Engineer: The target is an amino acid-binding ACT domain-containing protein from Alteromonadaceae.

Target sequence: MTHTINLIAQSRPETMERVLRVVRHRGFALNAVEMKNCDQSNTVNIQLTVSGERPISNLEHQLKKLYDVTELELNSALSQSAVAMNA

Starting nanobody, numbered sequentially: QVQLVESGGGLVQAGGSLRLSCAASGSILRIFFAGWYRQAPGKQRELVAVIESGSSRDYADSVEGRSTISSDNAKNTVYLQLSSLKPEDTAVYYCNAFATTREDGNVARLYWGQGTQVTVSS

Folding the sequences together gives this model.
Amino acid sequence: MTHTINLIAQSRPETMERVLRVVRHRGFALNAVEMKNCDQSNTVNIQLTVSGERPISNLEHQLKKLYDVTELELNSALSQSAVAMNA
Amino acid sequence: QVQLVESGGGLVQAGGSLRLSCAASGSILRIFFAGWYRQAPGKQRELVAVIESGSSRDYADSVEGRSTISSDNAKNTVYLQLSSLKPEDTAVYYCNAFATTREDGNVARLYWGQGTQVTVSS
């Protein structure tokens, strides 16, 4: 099953490494990634396309725990509601 | 046009070695992360090795101690050295790279190669 995750995070040197390590550690295949920095707000927009047979909620919960991540939206074939997170 | 091109696959006897190359072409200016993956017939694609910024490397258990991932930034090329090859290593090997085509690095994408076949005979 394929899922698209849209993240907004603080633009820090290690943000992309942490996000991608979480995807790997939760056992999802990383199919696509797009990243765009916004210098004015010091934020990064990250779009992940992942696949796997494990429940996506495991990955979603771990990504939300990253302190750099301020917003997360999950979209899949059976779309789930997105939950915005603030510090 | 951005392409990743794998090479170095082929037929090798068990116990042998191969060096796979993944060359970035086109407008790629910088690679931030790269990895090697493999897929055997009827199986899911699995991670083999990744190389991250700061030269951190991580390997799948199945190839740890028998593989080395490396990069040559001047050539925008990522390598996977495989040794002590076993028949179960037979698969199509794919590279990927999270890379930018912009000098400011503010836009980046994950790119995939088309794969190279590795066949290990007993």
């Amino acid at each position: 099953m394929t899922h698209t995750i849209n993240l907004i995070a603080q633009s820090r040197p290690e943000t992309m490494e942490r996000v991608l390590r979480v995807v790997r550690h939760r056992g999802f295949a990383l199919n696509a990634v797009e990243m765009k920095n916004c210098d004015q707000s010091n934020t990064v927009n990250i779009q992940l396309t992942v696949s796997g047979e494990r429940p996506i909620s495991n990955l979603e919960h771990q990504l939300k725990k990253l302190y750099d991540v301020t917003e997360l939206e999950l979209n899949s074939a059976l779309s789930q509601s997105a939950v915005a997170m603030n510090a | 046009q951005v392409q990743l091109v794998e090479s170095g696959g082929g037929l090798v006897q068990a116990g042998g070695s191969l060096r796979l190359s993944c060359a970035a072409s086109g407008s790629i200016l910088r690679i931030f992360f790269a990895g090697w993956y493999r897929q055997a017939p009827g199986k899911q694609r699995e991670l083999v090795a990744v190389i991250e910024s700061g030269s951190s490397r991580d390997y799948a258990d199945s190839v740890e101690g028998r593989s080395t991932i490396s990069s040559d930034n001047a050539k925008n090329t990522v390598y996977l050295q495989l040794s002590s090859l076993k028949p179960e290593d037979t698969a199509v090997y794919y590279c990927n790279a999270f890379a930018t085509t912009r000098e400011d690095g503010n836009v980046a994408r994950l790119y995939w190669g088309q794969g190279t076949q590795v066949t290990v005979s007993s």

Analyst: Every structure and outcome here comes from computational prediction, with nothing measured in an assay.

Engineer: What does Ser56Tyr + Asn106Gly + Ala108Ser do to the predicted strength of the complex?

Analyst: It weakens it. In the binder's CDR2, Tyr56 gains contacts with the target's Arg21 and His25. In CDR3, Gly106 gives up asparagine's hydrogen bonds to the target's Asn37 and Asp39, while Ser108 keeps alanine's backbone bond to the target's Met35. The lost bonds may contribute, but the three substitutions cannot be separated. The starting design stays.

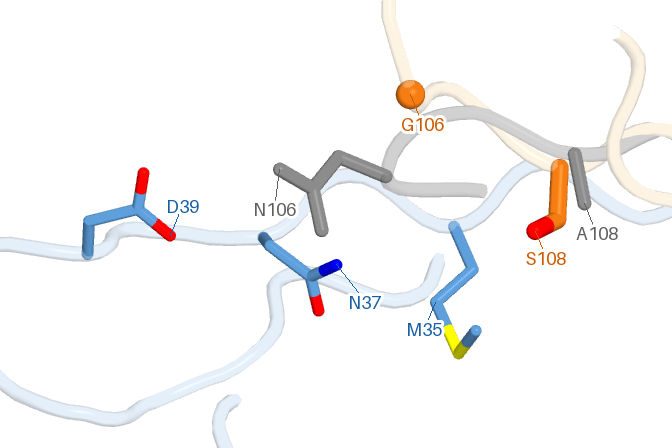
Ala108Ser and Asn106Gly near the target's Met35, Asn37 and Asp39, with old side chains gray, new ones orange and target residues blue. Dashes in these pictures mark polar contacts in a single prediction; the text goes by what most predictions agree on, which may be fewer bonds.

Engineer: Would Glu52Phe + Val107Thr be preferred over the starting design for engaging the target?

Analyst: Yes, it is predicted to bind better. Glu52 in CDR2 forms salt bridges with the target's Arg21 and Arg24, but sits near the like-charged Glu17. Phe52 instead rests against the target's Glu17 and Leu20, and the binder's Asp58 now pairs with both arginines. Thr107 in CDR3 touches the target's Lys36, as valine does. Trading repulsion for nonpolar packing is the likelier explanation, though it is not isolated. Both substitutions carry forward.

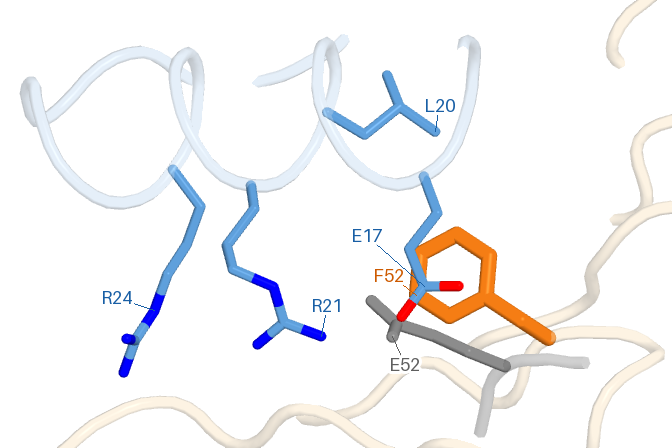
Glu52Phe beside the target's Glu17, Leu20, Arg21 and Arg24.

Engineer: Is the effect of Arg102Leu on predicted affinity positive, negative or null?

Analyst: Essentially null. Neither side chain at this CDR3 position makes lasting contact with the target, which probably explains why removing a charge matters so little. Arg102 stays.

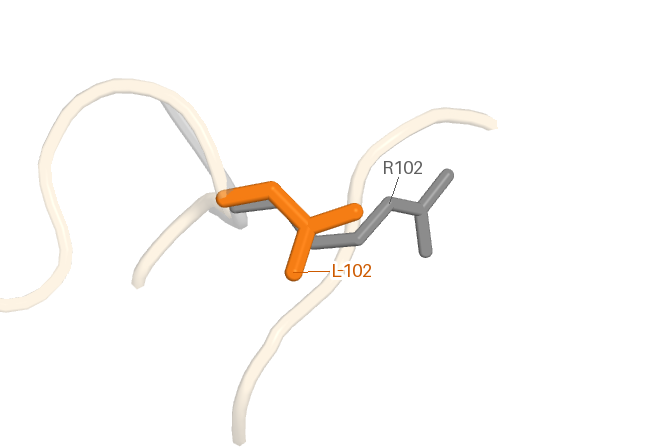
Arg102Leu, with no target residue near enough to be drawn.

Engineer: Will the target be bound less tightly after Ser56Arg + Asp58Met + Thr107Phe?

Analyst: No, about equally tightly in the prediction. Arg56 turns serine's hydrogen bond with the target's Glu17 into a salt bridge. Met58 lies against the target's Arg21 and Arg24 but cannot pair with their charges as aspartate does. Phe107 touches the target's Glu34 as well as Lys36. Gains and losses may cancel, and nothing is kept.

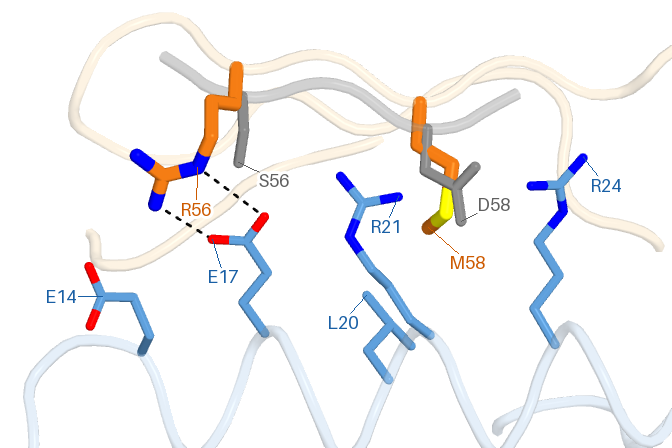
Asp58Met and Ser56Arg with the target's Glu14, Glu17, Leu20, Arg21 and Arg24.

Engineer: Does Asp58Glu + Ala108Tyr + Leu110Phe sacrifice binding strength?

Analyst: Yes, predicted strength drops sharply, and the binder has no reliable placement. In the best design so far, Ala108 and Leu110 of CDR3 make backbone hydrogen bonds to Met35 and Val33 on a target strand. Aromatic rings might crowd that pairing, and the longer Glu58 might alter the salt bridges, but there are no dependable contacts to check. The variant is dropped.

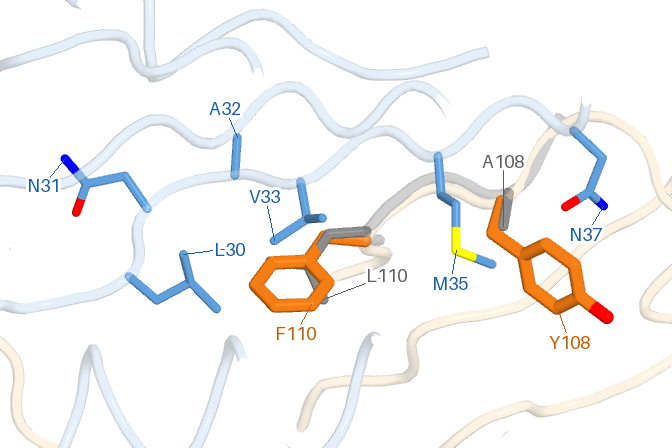
Leu110Phe and Ala108Tyr along the target's Leu30 to Val33, Met35 and Asn37.

Engineer: What does Phe33Lys do to the modelled strength of the complex?

Analyst: It weakens it greatly, leaving no trustworthy bound arrangement. Phe33 in CDR1 sits against Met16 and Leu20 on a target helix. As the only substitution, lysine accounts for the loss, presumably because it removes the ring and brings a charge to a greasy surface. Phe33 stays.

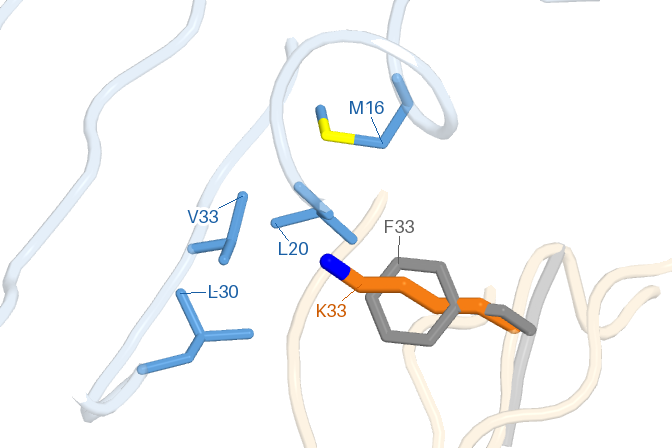
Phe33Lys, overlaid on the earlier design's pose, with the target's Met16, Leu20, Leu30 and Val33.

Engineer: Would Phe98Leu be preferred over the best design so far?

Analyst: Yes, it is expected to bind better. Phe98 in CDR3 touches the target's Met16, Val33 and Met35, while leucine keeps only the Val33 and Met35 contacts. The contacts alone do not explain the gain, though a smaller nonpolar side chain may fit more comfortably. Leu98 carries forward.

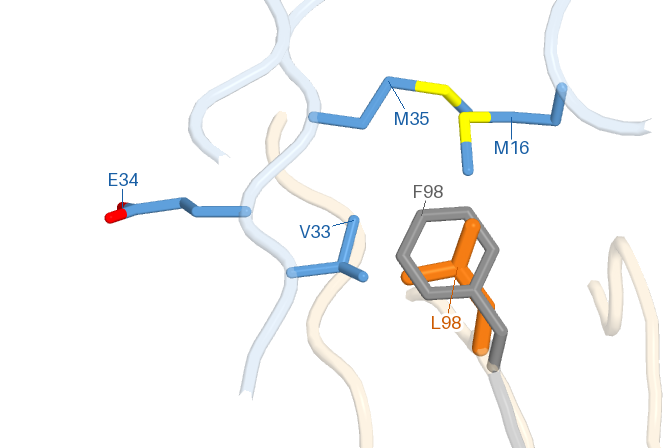
Phe98Leu beside the target's Met16, Val33, Glu34 and Met35.

Engineer: Is the predicted effect of Phe52Met + Asp58Ser on affinity positive, negative or null?

Analyst: Negative. Met52 still meets the target's Glu17 but loses Leu20. Ser58 only grazes the target's Arg24, and the salt bridges to both arginines disappear. CDR2 thus gives up nonpolar packing and charge pairing together, and either could matter. Neither substitution is kept.

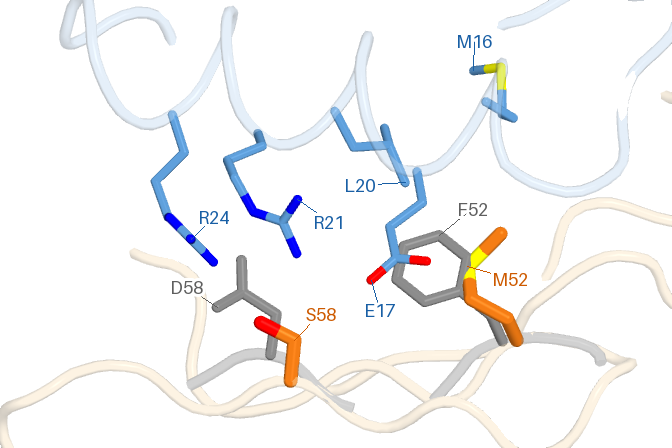
Phe52Met and Asp58Ser facing the target's Met16, Glu17, Leu20, Arg21 and Arg24.

Engineer: Will the target be bound less tightly after Ser56Arg + Ala108Ile?

Analyst: Yes, far less tightly in the prediction. Here Arg56 loses serine's bond to the target's Glu17 and lies near the target's Arg21, positive against positive. Ile108 keeps its backbone bond and packing with the target's Met35, but the binder's Phe32 and Leu98 lose contact with that methionine. Arg56 appears in an earlier neutral variant, so I suspect crowding by isoleucine, or repulsion that depends on the neighboring residues. The variant is dropped.

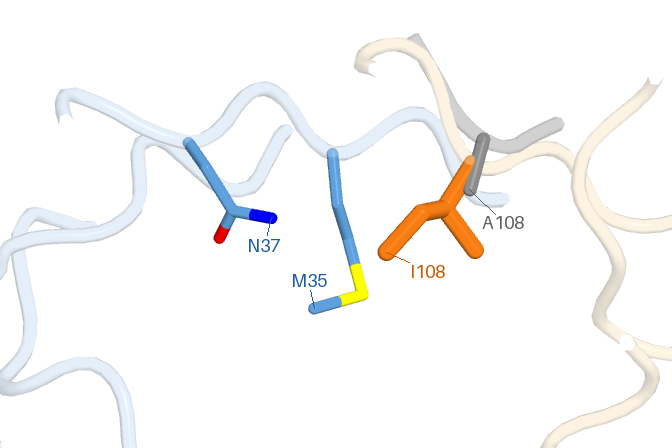
Ala108Ile beside the target's Met35 and Asn37.

Engineer: Does Phe32Val + Phe33Val + Leu98Gly sacrifice predicted binding strength?

Analyst: Yes, a great deal. In CDR1, position 32 moves from the target's Met35 to Met16, and the binder's Val33 still reaches the target's Met16 and Leu20. Gly98 has no side chain to cover the target's Val33 and Met35. Shrinking all three plausibly leaves the hydrophobic center underfilled. None is kept.

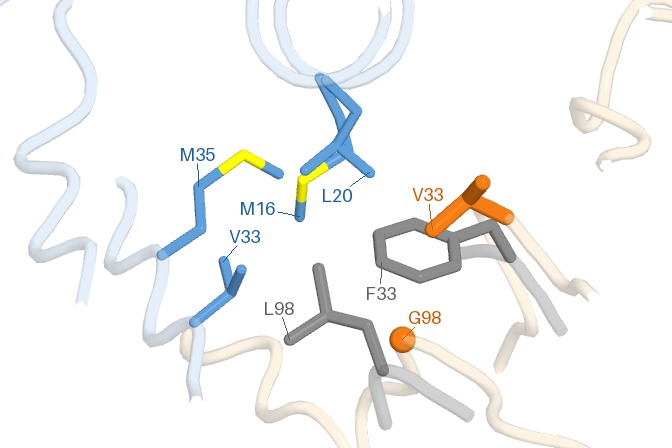
Phe33Val and Leu98Gly with the target's Met16, Leu20, Val33 and Met35.

Engineer: What does Asp58Gln + Leu98Val + Leu110Val do to the computed strength of the complex?

Analyst: It weakens it severely, and the binding mode becomes uncertain. Glutamine removes the charge that pairs with the target's Arg21 and Arg24. The shorter valines may fail to reach the nonpolar surface that the leucines cover, including the target's Leu30, Val33 and Met35. That is inference from the earlier structure, and the variant is dropped.

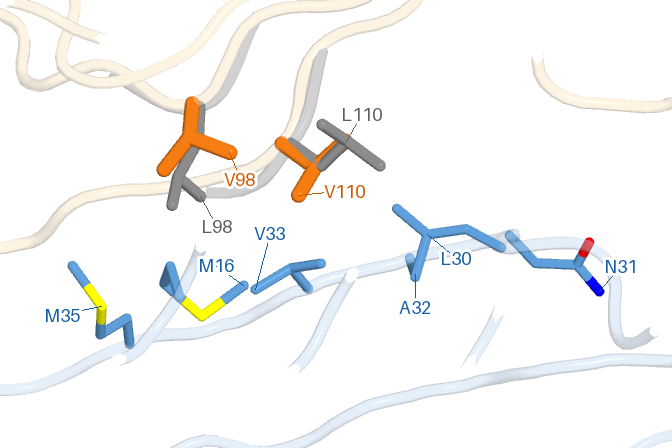
Leu110Val and Leu98Val, overlaid on the earlier design's pose, with the target's Met16, Leu30 to Val33 and Met35.

Engineer: Would Phe32Val + Gly54Thr + Tyr59Phe be preferred over the best design so far?

Analyst: Yes, it is predicted to bind better. Gly54 in CDR2 has no stable contact, whereas threonine touches the target's Pro13 and hydrogen-bonds to its Glu17, which suits a side chain with both a methyl and a hydroxyl. Val32 again shifts from the target's Met35 to Met16, which the binder's Leu98 now reaches too. Position 59 in CDR2 only brushes the target's Arg24 either way. Thr54 is a plausible contributor, though not isolated. All three carry forward.

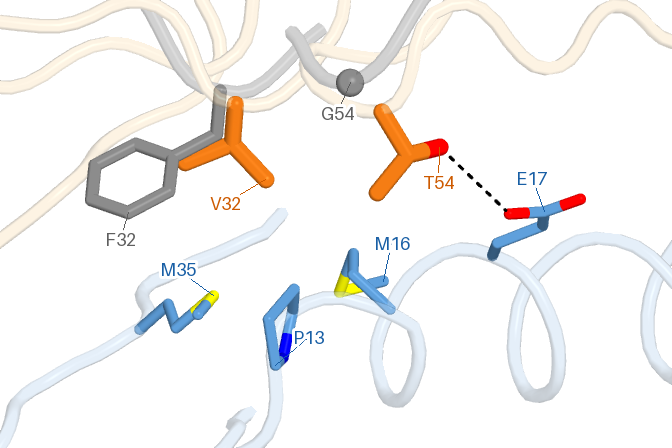
Phe32Val and Gly54Thr near the target's Pro13, Met16, Glu17 and Met35.

Engineer: Is the effect of Val32His + Phe59Met + Thr107Pro on modelled affinity positive, negative or null?

Analyst: Roughly null. His32 touches the target's Met35 instead of Met16, and Met59 remains at the fringe of the target's Arg24. Pro107 keeps contact with the target's Lys36 but loses Glu34. These positions appear tolerant, and the best design so far is unchanged.

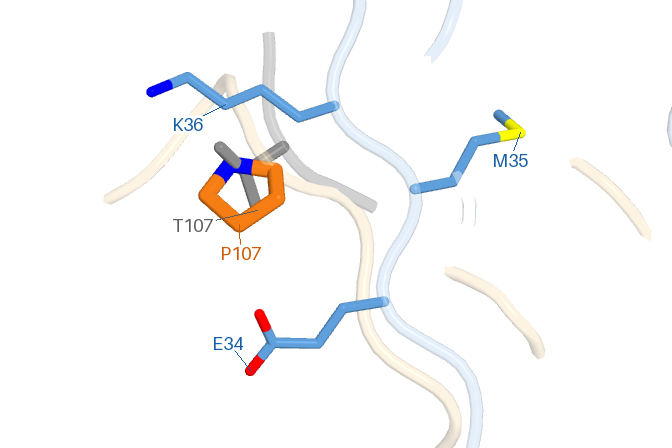
Thr107Pro beside the target's Glu34, Met35 and Lys36.

Engineer: Will the target be bound less tightly after Phe52His + Leu110Phe?

Analyst: Yes, the prediction has it bound less tightly. The more polar His52 keeps the target's Glu17 but loses Leu20, just as methionine does. Phe110 retains leucine's contacts and adds the target's Asn31, yet the binder's framework residue Tyr37 loses contact with the target's Leu30. Either substitution could be responsible, and neither is kept. Since a bound pose survives, Phe110 alone probably does not explain the collapse seen with Asp58Glu + Ala108Tyr + Leu110Phe.

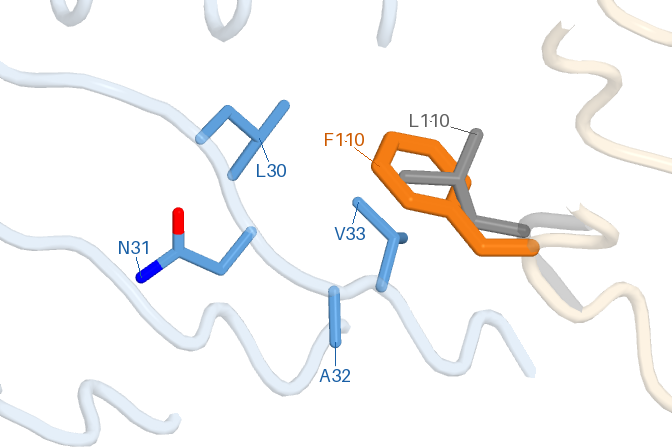
Leu110Phe against the target's Leu30, Asn31, Ala32 and Val33.

Engineer: Does Leu98Tyr + Leu110Pro sacrifice binding strength?

Analyst: Yes, the predicted loss is large, with no dependable pose. Proline lacks the amide hydrogen used in strand pairing, so it could disrupt position 110's backbone bonding to the target's Val33. Tyr98 brings bulk and a hydroxyl to the target's nonpolar Met16, Val33 and Met35. Both are plausible causes, and the leucines stay.

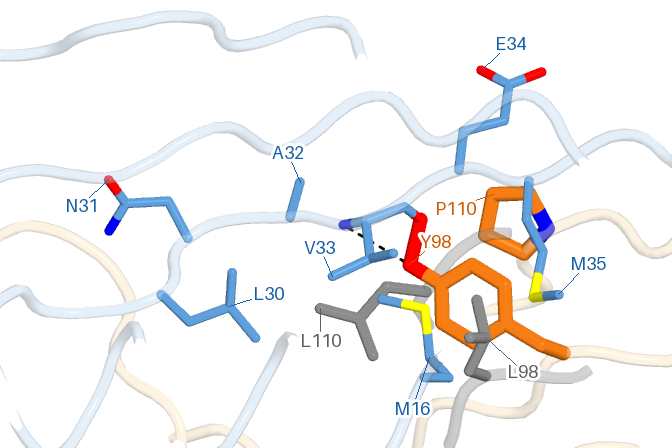
Leu98Tyr and Leu110Pro with the target's Met16 and Leu30 through Met35.

Engineer: What does Asn106Gly + Thr107Val do to the predicted strength of the complex?

Analyst: Nothing notable. Gly106 loses the backbone bond to the target's Asn37, and Val107 keeps the target's Lys36 but not Glu34. Asn106 therefore looks dispensable in this setting, which cautions against blaming glycine alone for the first variant's loss. Neither substitution is kept.

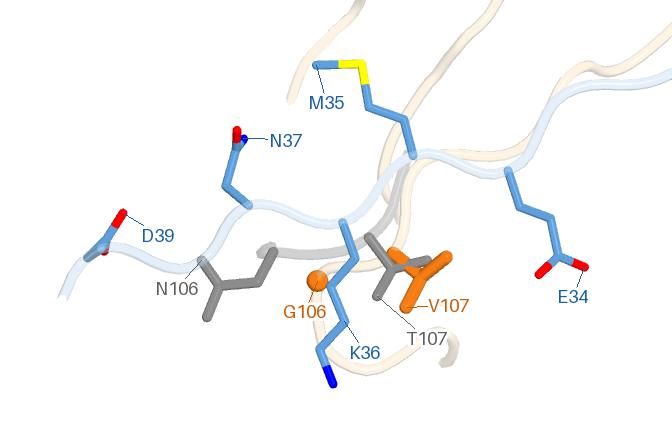
Thr107Val and Asn106Gly along the target's Glu34 to Asn37 and Asp39.

Engineer: Which design comes out best overall?

Analyst: The one carrying Phe32Val + Glu52Phe + Gly54Thr + Tyr59Phe + Phe98Leu + Val107Thr. It is predicted to bind far better than the start, with a confidently modelled interface.

Its sequence: QVQLVESGGGLVQAGGSLRLSCAASGSILRIVFAGWYRQAPGKQRELVAVIFSTSSRDFADSVEGRSTISSDNAKNTVYLQLSSLKPEDTAVYYCNALATTREDGNTARLYWGQGTQVTVSS

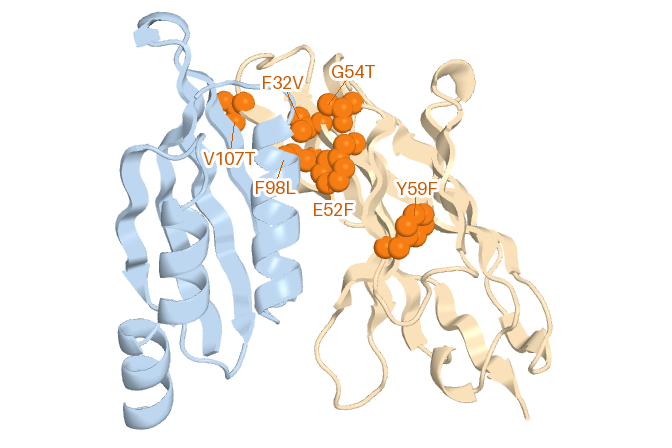
The whole final complex, with the target pale blue, the binder pale orange and side chains that differ from the start as orange spheres.

Engineer: What does this target want from a binder?

Analyst: The predictions favor a well-fitted hydrophobic center. The binder's Phe33 and Phe52 cover the target's helix around Met16 and Leu20, and Leu98, preferred over phenylalanine, spans the target's Met16, Val33 and Met35.

They also favor CDR3 pairing with the target's strand, using a small Ala108 opposite Met35 and Leu110 opposite Val33. The binder's Arg109 adds a salt bridge to the target's Glu34, though no variant tests it. In CDR2, the best design offers hydroxyls from Thr54 and Ser56 to the target's Glu17, and Asp58's negative charge to the target's Arg24. Binder positions 32, 59, 102, 106 and 107 look more forgiving.

The clearest thing to avoid is lysine at binder position 33. Evidence from combined substitutions also argues against like charges near the target's Glu17 or Arg21, losing position 52's contact with the target's Leu20, going smaller than leucine at 98, bulk at 108 and proline at 110.